Side-chain changes in a minibinder against MoaD

This site on MoaD, a molybdopterin biosynthesis protein from the Azotobacter group, poses a mixed chemical problem. Its strands expose aromatic and aliphatic side chains among charged and polar groups, so a binder must cover a greasy surface without leaving those groups buried and unpaired. All structures and binding effects here are computed, drawn from predicted complexes and assessments of their interfaces rather than from measurement.

The target sequence is: MPTLFVPAPFRKSVEDLSRLEVGAGSVSALLREVDTRYPGFNAQLHGPDGSVKKYIRIFVNGKDIKALDGMETALDTRDEVFIVSAMAGG

The starting binder, 88 residues long, is: SYAVIPLYLSEDDSIAFFVAVEYLGIMLAAQAGKMKIRKSTLENFVKAAQNIINSDIKKYRGVNKEVDDILLDVRSQLNDFEKWLKKQ

In silico complex, binder last:
Amino acid sequence: MPTLFVPAPFRKSVEDLSRLEVGAGSVSALLREVDTRYPGFNAQLHGPDGSVKKYIRIFVNGKDIKALDGMETALDTRDEVFIVSAMAGG
Amino acid sequence: SYAVIPLYLSEDDSIAFFVAVEYLGIMLAAQAGKMKIRKSTLENFVKAAQNIINSDIKKYRGVNKEVDDILLDVRSQLNDFEKWLKKQ
Repeated sequence: MPTLFVPAPFRKSVEDLSRLEVGAGSVSALLREVDTRYPGFNAQLHGPDGSVKKYIRIFVNGKDIKALDGMETALDTRDEVFIVSAMAGG
Repeated sequence: SYAVIPLYLSEDDSIAFFVAVEYLGIMLAAQAGKMKIRKSTLENFVKAAQNIINSDIKKYRGVNKEVDDILLDVRSQLNDFEKWLKKQ
């Protein structure tokens, strides 16, 4: 299963875990599965317009998904997905 | 503290800088054995962070001494991490 690495500001939403194993075929599917397990997780990532907040970045294997296929970036079983917040408390 | 950064860098460049600092935090945690991250993933993070910081140094050189010192310090830490990573 892909591994999601959770940044410190969001860990309270996921039982204080820093990493999760999440079975998903894409970044969007991964985020939906996390929100199913932990309701309200995805709300922290989005601004009022429904888009991901400007200071939130998502990476697959250290590459920004904006340089890949965005939210539809395909995931493999060994992929390492990072959520990064430029505003640690925010 | 990097509170001076948003005073001299554009909003977009400040966000990118703080993202690069978060990459460095991930790198240092991996180096300390606190996180298990594949070498190829760390190589991508260090390259991405170096690109951000080198661009900031070029664009903002001389705007403010504290900003210059911060950018050079972060670059030095990224270069040290890259040297360590190449030995792994």

Each mutant is compared with the parent sequence, the best design up to that point. Changed residues always belong to the binder, which meets MoaD through two helices and the loop between them.

The first mutant has histidine in place of Ile15 and arginine in place of Met35, residues that rest against target Lys54 and Phe5, respectively. Predicted affinity is much lower. His15 lies against target Tyr55, while Arg35 gives up the phenylalanine and sits near target Arg11. Lost nonpolar contact and repulsion between positive charges may both contribute.

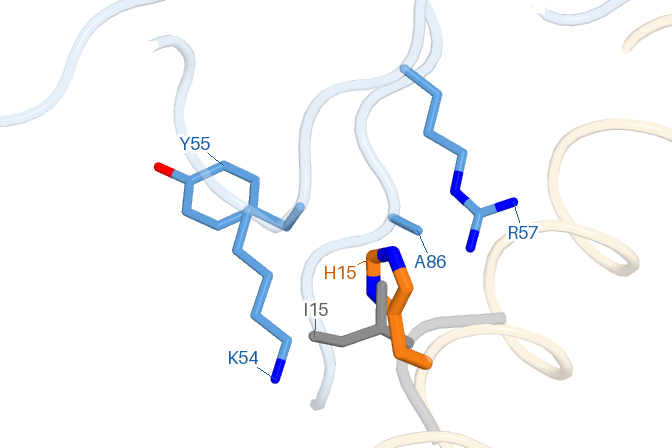
Histidine in place of Ile15 near target Lys54 and Tyr55, with the old side chain gray, the new one orange and target residues blue. The close-ups each come from a single predicted structure, whose polar contacts are dashed; only those that persist from model to model count as bonds in the text.

Next come serine in place of Asn44 and tryptophan in place of Phe45, in the second helix. Asn44 hydrogen-bonds to the backbone of target Asn61 and touches Gly62 and Lys63, while Phe45 meets target Phe59, Gly62 and Phe82. The mutant scores far below the parent sequence. Ser44 retains only target Gly62, Trp45 loses target Phe59, and binder Ile37 and Thr41 also lose contacts with aromatic rings. Serine is probably too short for the backbone bond, and the bulky indole may displace its neighbors.

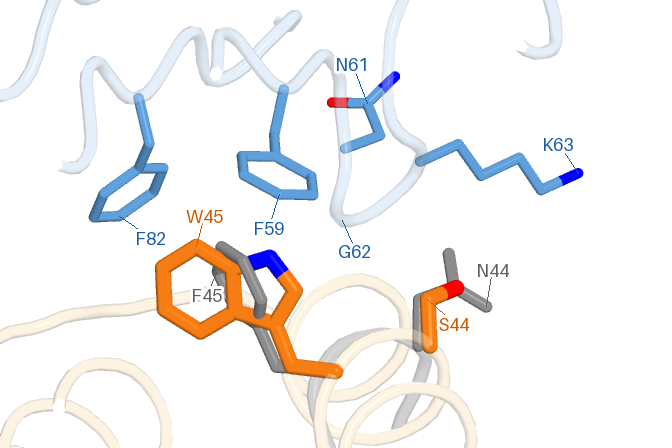
Tryptophan in place of Phe45 and serine in place of Asn44, with target Phe59, Asn61, Gly62 and Phe82.

Glutamine in place of Thr41 is paired with tyrosine in place of Asn44. Thr41 touches target Asn61 and Phe82 and hydrogen-bonds to Glu80, a helical turn from the backbone bond made by binder Asn44. These changes are predicted to diminish binding sharply. The binder cannot be placed reliably, so its new contacts are unknown, though larger side chains may not fit here.

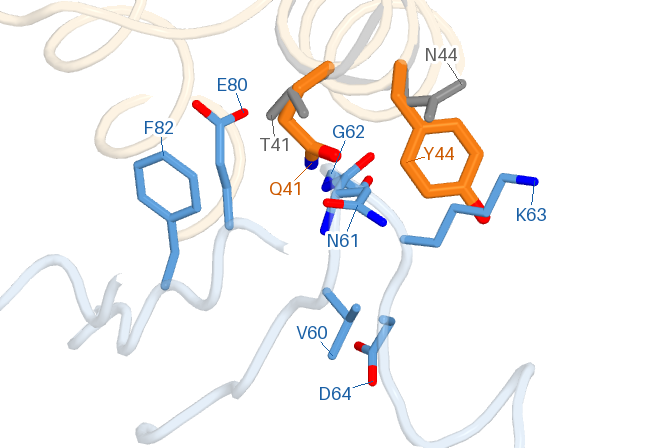
Tyrosine in place of Asn44 and glutamine in place of Thr41, laid onto the parent's pose near target Asn61, Gly62 and Glu80.

Another mutant puts tyrosine in place of Ile37, a loop residue touching target Phe5 and Phe82, and leucine in place of Asn44, the partner of target Asn61. Its predicted affinity is far lower. Tyr37 keeps both aromatic contacts, but Leu44 touches only target Gly62, and the backbone of binder Arg38 loses its bond to target Glu80. A leucine side chain cannot hydrogen-bond, and tyrosine may shift the loop.

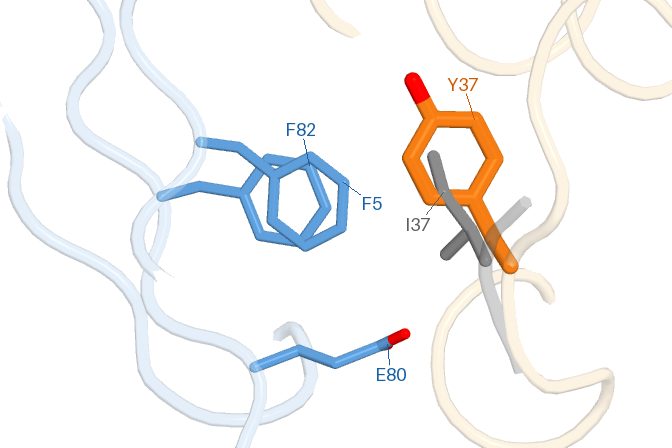
Tyrosine in place of Ile37, with target Phe5, Glu80 and Phe82.

Tryptophan in place of Tyr23 alters a contact with target Phe59, and the accompanying isoleucine in place of Thr41 alters the partner of target Glu80. The pair scores well below the parent sequence. Trp23 still meets target Phe59, and Ile41 touches target Asn61, Glu80 and Phe82 without a hydrogen bond. Binder Arg38 also loses its hold on Glu80, including a salt bridge, which suggests that this carboxylate is left poorly paired.

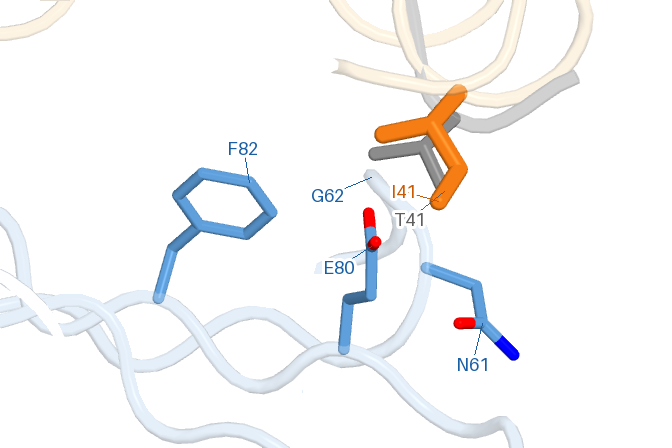
Isoleucine in place of Thr41, among target Asn61, Glu80 and Phe82.

With tyrosine in place of Glu22 and tryptophan in place of Met35, the changes fall on residues touching target Val84 and Phe5, respectively. Predicted affinity drops steeply. Both contacts survive, Tyr22 adds target Pro7, and Trp35 adds target Phe82 and a hydrogen bond to Ser18. The contacts do not explain this result, and a larger footprint evidently need not score higher.

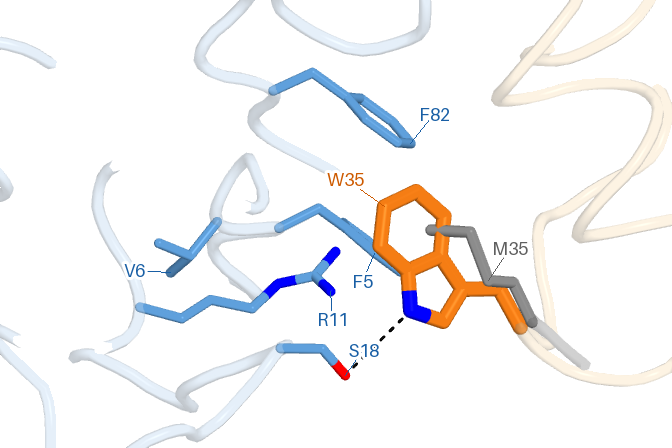
Tryptophan in place of Met35, beside target Phe5, Ser18 and Phe82.

The next mutant carries serine in place of Glu22, beside target Val84, and valine in place of Thr41, which bonds to target Glu80. It is predicted to bind much more weakly. Ser22 trades its contact for a hydrogen bond to the backbone of target Ser85, while Val41 keeps target Asn61 and Phe82 but loses the Glu80 bond. Valine resembles threonine in shape, so the missing hydroxyl is a plausible cause, though the serine may share responsibility.

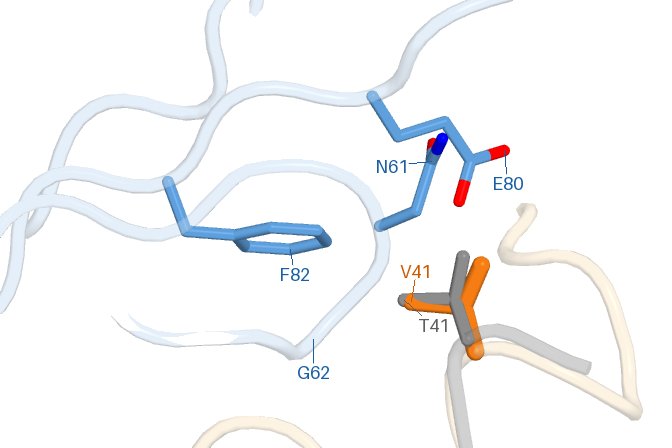
Valine in place of Thr41, with target Asn61, Glu80 and Phe82.

Lysine in place of Arg38 comes with leucine in place of Phe45. Arg38 hydrogen-bonds to target Asn61 and holds Glu80 through a salt bridge and its own backbone, while Phe45 covers target Phe59, Gly62 and Phe82. Predicted affinity is higher, and both changes enter the parent sequence. Lys38 lacks the salt bridge but keeps the hydrogen bonds and adds one to the backbone of target Arg78. Leu45 touches only target Gly62. The new bond or an easier fit for leucine could account for the gain, but neither is tested alone.

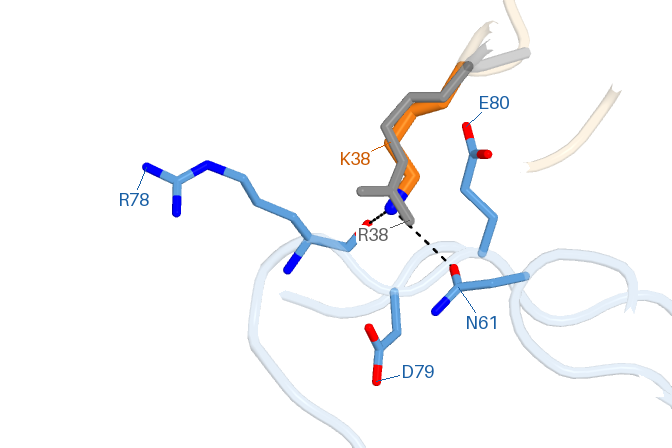
Lysine in place of Arg38, with target Asn61, Arg78 and Glu80.

On this parent sequence, aspartate goes in place of both Phe18, which touches target Ala86, and Ile37, which touches target Phe5 and Phe82. The mutant scores far lower, and no dependable binding arrangement emerges. Burying carboxylates against these nonpolar surfaces would probably strip them of water without supplying a partner.

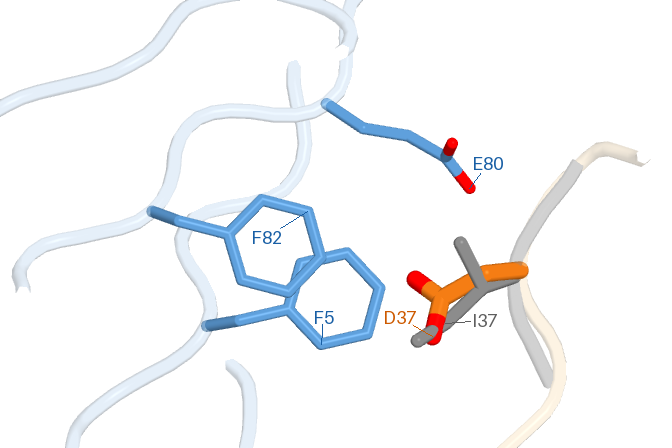
Aspartate in place of Ile37, laid onto the parent's pose near target Phe5, Glu80 and Phe82.

Alanine in place of Ile15 and aspartate in place of Leu45 change the residues next to target Lys54 and Gly62, respectively. Together they are predicted to diminish binding greatly. The binder adopts a different pose, with Ala15 against target Arg57 and Phe59 and Asp45 near the like charge of target Glu80. Reduced hydrophobic bulk and the added charge may both disfavor the original arrangement.

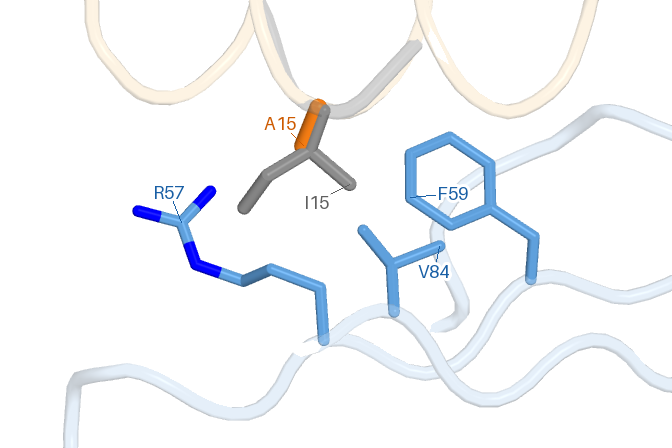
Alanine in place of Ile15, with the old binder laid onto the new pose near target Arg57, Phe59 and Val84.

A further mutant has asparagine in place of Ile15, beside target Lys54, and tyrosine in place of Thr41, which engages target Asn61 and Glu80. Predicted affinity is much lower, and the complex is too uncertain for contacts to be assigned. Tyrosine may overfill the threonine's space, while asparagine offers less nonpolar surface than isoleucine.

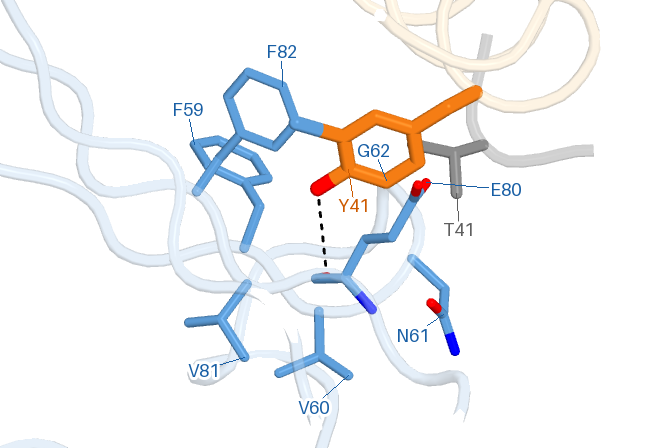
Tyrosine in place of Thr41, with target Asn61, Glu80 and Phe82.

Valine in place of Ile15, the neighbor of target Lys54, is combined with glutamate in place of Lys38, which bonds to target Asn61, Arg78 and Glu80. The result scores far below the parent sequence. Val15 only grazes the target. Glu38 keeps its backbone bond to target Glu80 but loses the others and brings two negative charges together. Both shorter reach and repulsion are likely costs.

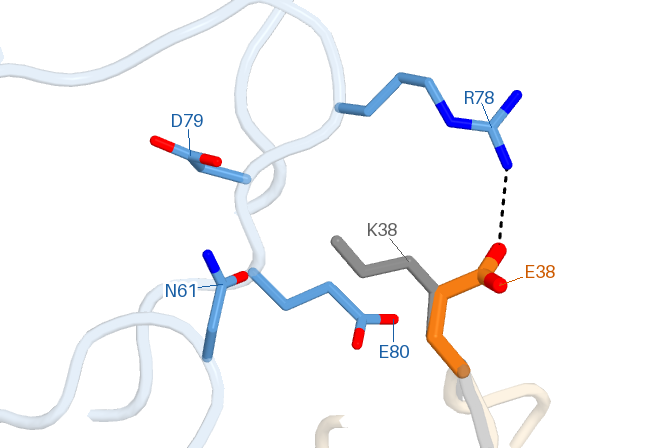
Glutamate in place of Lys38, near target Asn61, Arg78 and Glu80.

Proline in place of Glu22 accompanies histidine in place of Lys36. Glu22 lies against target Val84, whereas Lys36 merely brushes target Phe5, Arg19 and Glu80. Predicted binding is greatly diminished. The new residues make essentially the same contacts, which leaves the loss unexplained, although proline lacks a backbone amide hydrogen and may destabilize the first helix.

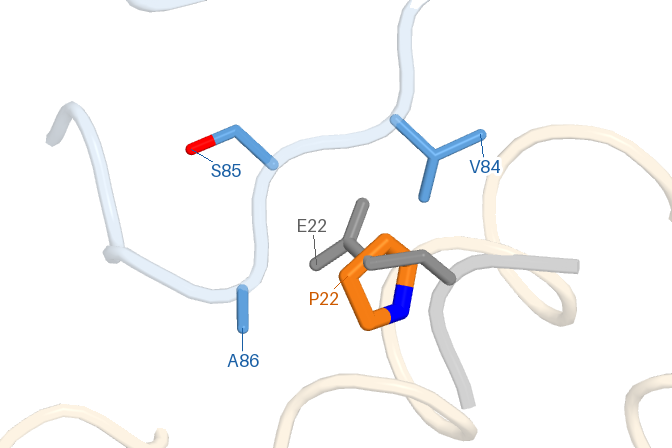
Proline in place of Glu22, beside target Val84, Ser85 and Ala86.

The following mutant has histidine in place of Lys38, the partner of target Asn61, Arg78 and Glu80, and glutamine in place of Ser40, which skims target Asn61. Predicted affinity is about unchanged, and the parent sequence is retained. His38 touches target Arg78 and keeps its backbone bond to Glu80 but loses the side-chain bonds. Gln40 stays peripheral, and binder Leu45 gains target Phe59. The lysine's bonds thus appear dispensable or compensated.

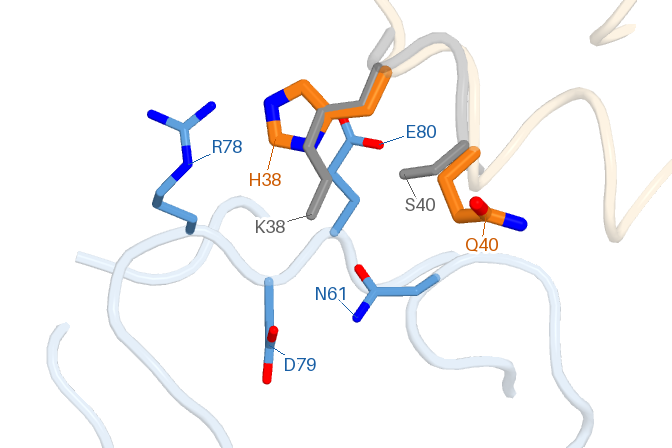
Histidine in place of Lys38 and glutamine in place of Ser40, with target Asn61, Arg78 and Glu80.

Histidine in place of Lys36, at the fringe of the interface, is now paired with valine in place of Thr41, the hydrogen-bond partner of target Glu80. This mutant scores far below the parent sequence. His36 remains marginal, Val41 touches target Asn61 without bonding to Glu80, and binder Lys38 loses its bond to Asn61. The hydroxyl again seems important, although His36 appears only in poorly scoring mutants and may contribute.

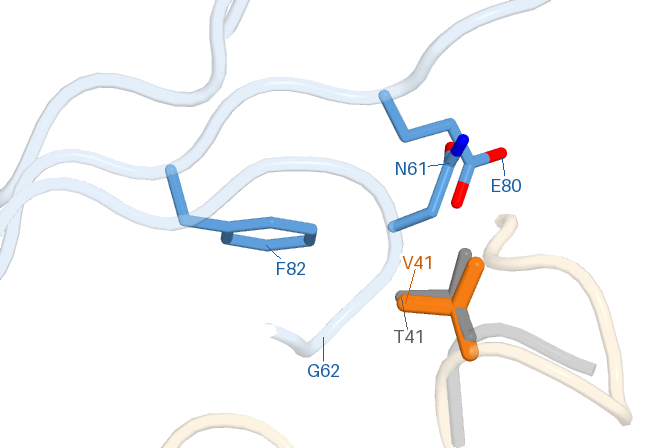
Valine in place of Thr41, near target Asn61, Gly62 and Glu80.

Next are leucine in place of Tyr23, which now touches target Phe59 and Val84, and tyrosine in place of Ala48, a second-helix residue with no consistent target contact. The pair is predicted to boost binding and is carried forward. Leu23 preserves both contacts, and binder Leu45 gains target Phe59. Tyr48 lies against target Phe59 and Asp64 and hydrogen-bonds to Arg57 and Asp64. Its ring probably fills unused space, and the smaller leucine may help make room.

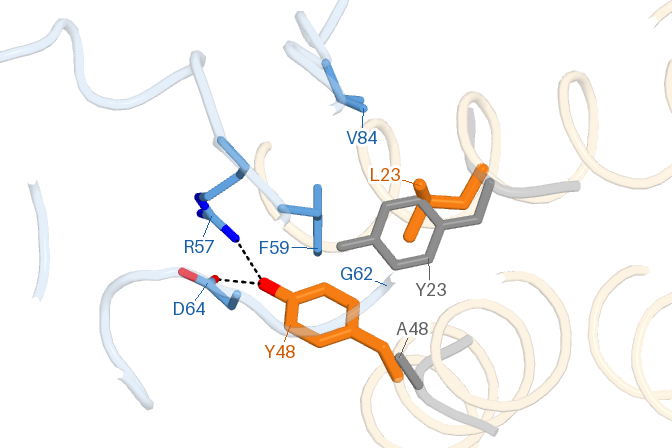
Leucine in place of Tyr23 and tyrosine in place of Ala48, with target Arg57, Phe59, Asp64 and Val84.

Leucine in place of Ile15, now touching target Lys54 and Tyr55, comes with phenylalanine in place of Tyr48, which bonds to target Arg57 and Asp64. The mutant scores about level with the parent sequence and is not adopted. Leu15 keeps the same partners, Phe48 meets target Phe59 and Asp64 without hydrogen bonds, and binder Val19 gains target Phe59. The ring may therefore matter more than its hydroxyl, unless the other differences offset a loss.

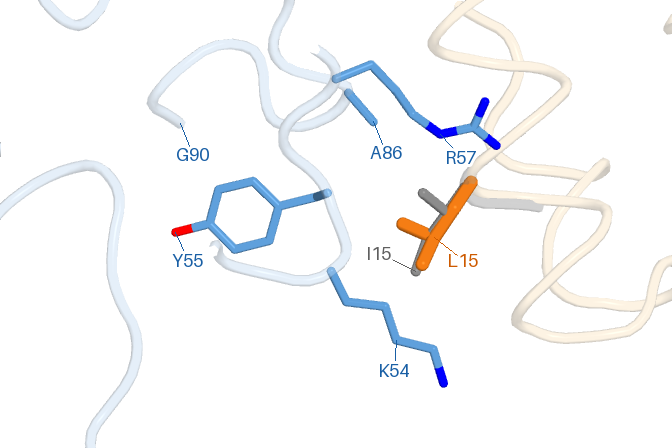
Leucine in place of Ile15, beside target Lys54 and Tyr55.

The best design overall carries Leu23, Lys38, Leu45 and Tyr48. It scores far above the starting binder, and its interface is predicted with confidence.

Its sequence is: SYAVIPLYLSEDDSIAFFVAVELLGIMLAAQAGKMKIKKSTLENLVKYAQNIINSDIKKYRGVNKEVDDILLDVRSQLNDFEKWLKKQ

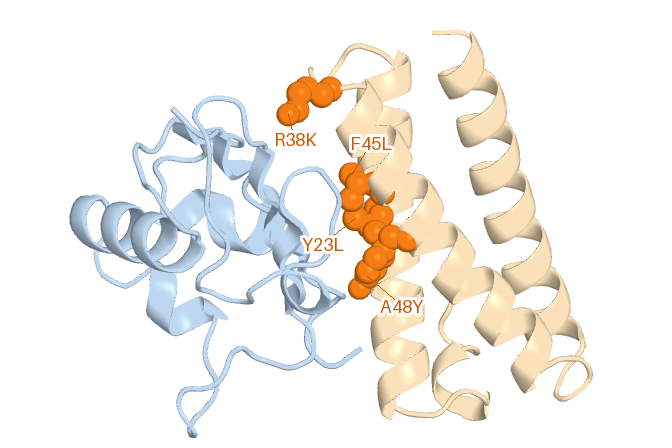
The final complex, with the target pale blue, the binder pale orange and side chains that differ from the start as orange spheres.

The predictions favor a binder that covers the target's nonpolar surface mostly with medium-sized hydrophobic side chains. Binder Leu23 and Leu45 meet target Phe59, while binder Ile26, Met35 and Ile37 together cover target Phe5 and Phe82. Isoleucine or leucine suits position 15, against target Lys54 and Tyr55, and an aromatic ring suits position 48, beside target Phe59 and Asp64. The favored polar contacts come from a small hydroxyl-bearing residue at 41, threonine, for target Glu80 and from asparagine at 44 for the backbone of target Asn61. Lysine or histidine serves at 38, with its backbone bonded to target Glu80.

Because every mutant combines two changes, these preferences remain inferences. With that limit, the predictions disfavor acidic residues at binder positions 18, 37, 38 and 45, arginine at 35, shorter or polar side chains at 15, and proline at 22. They also disfavor replacing Thr41 or Asn44 and putting larger aromatic rings at positions that already fit against the target.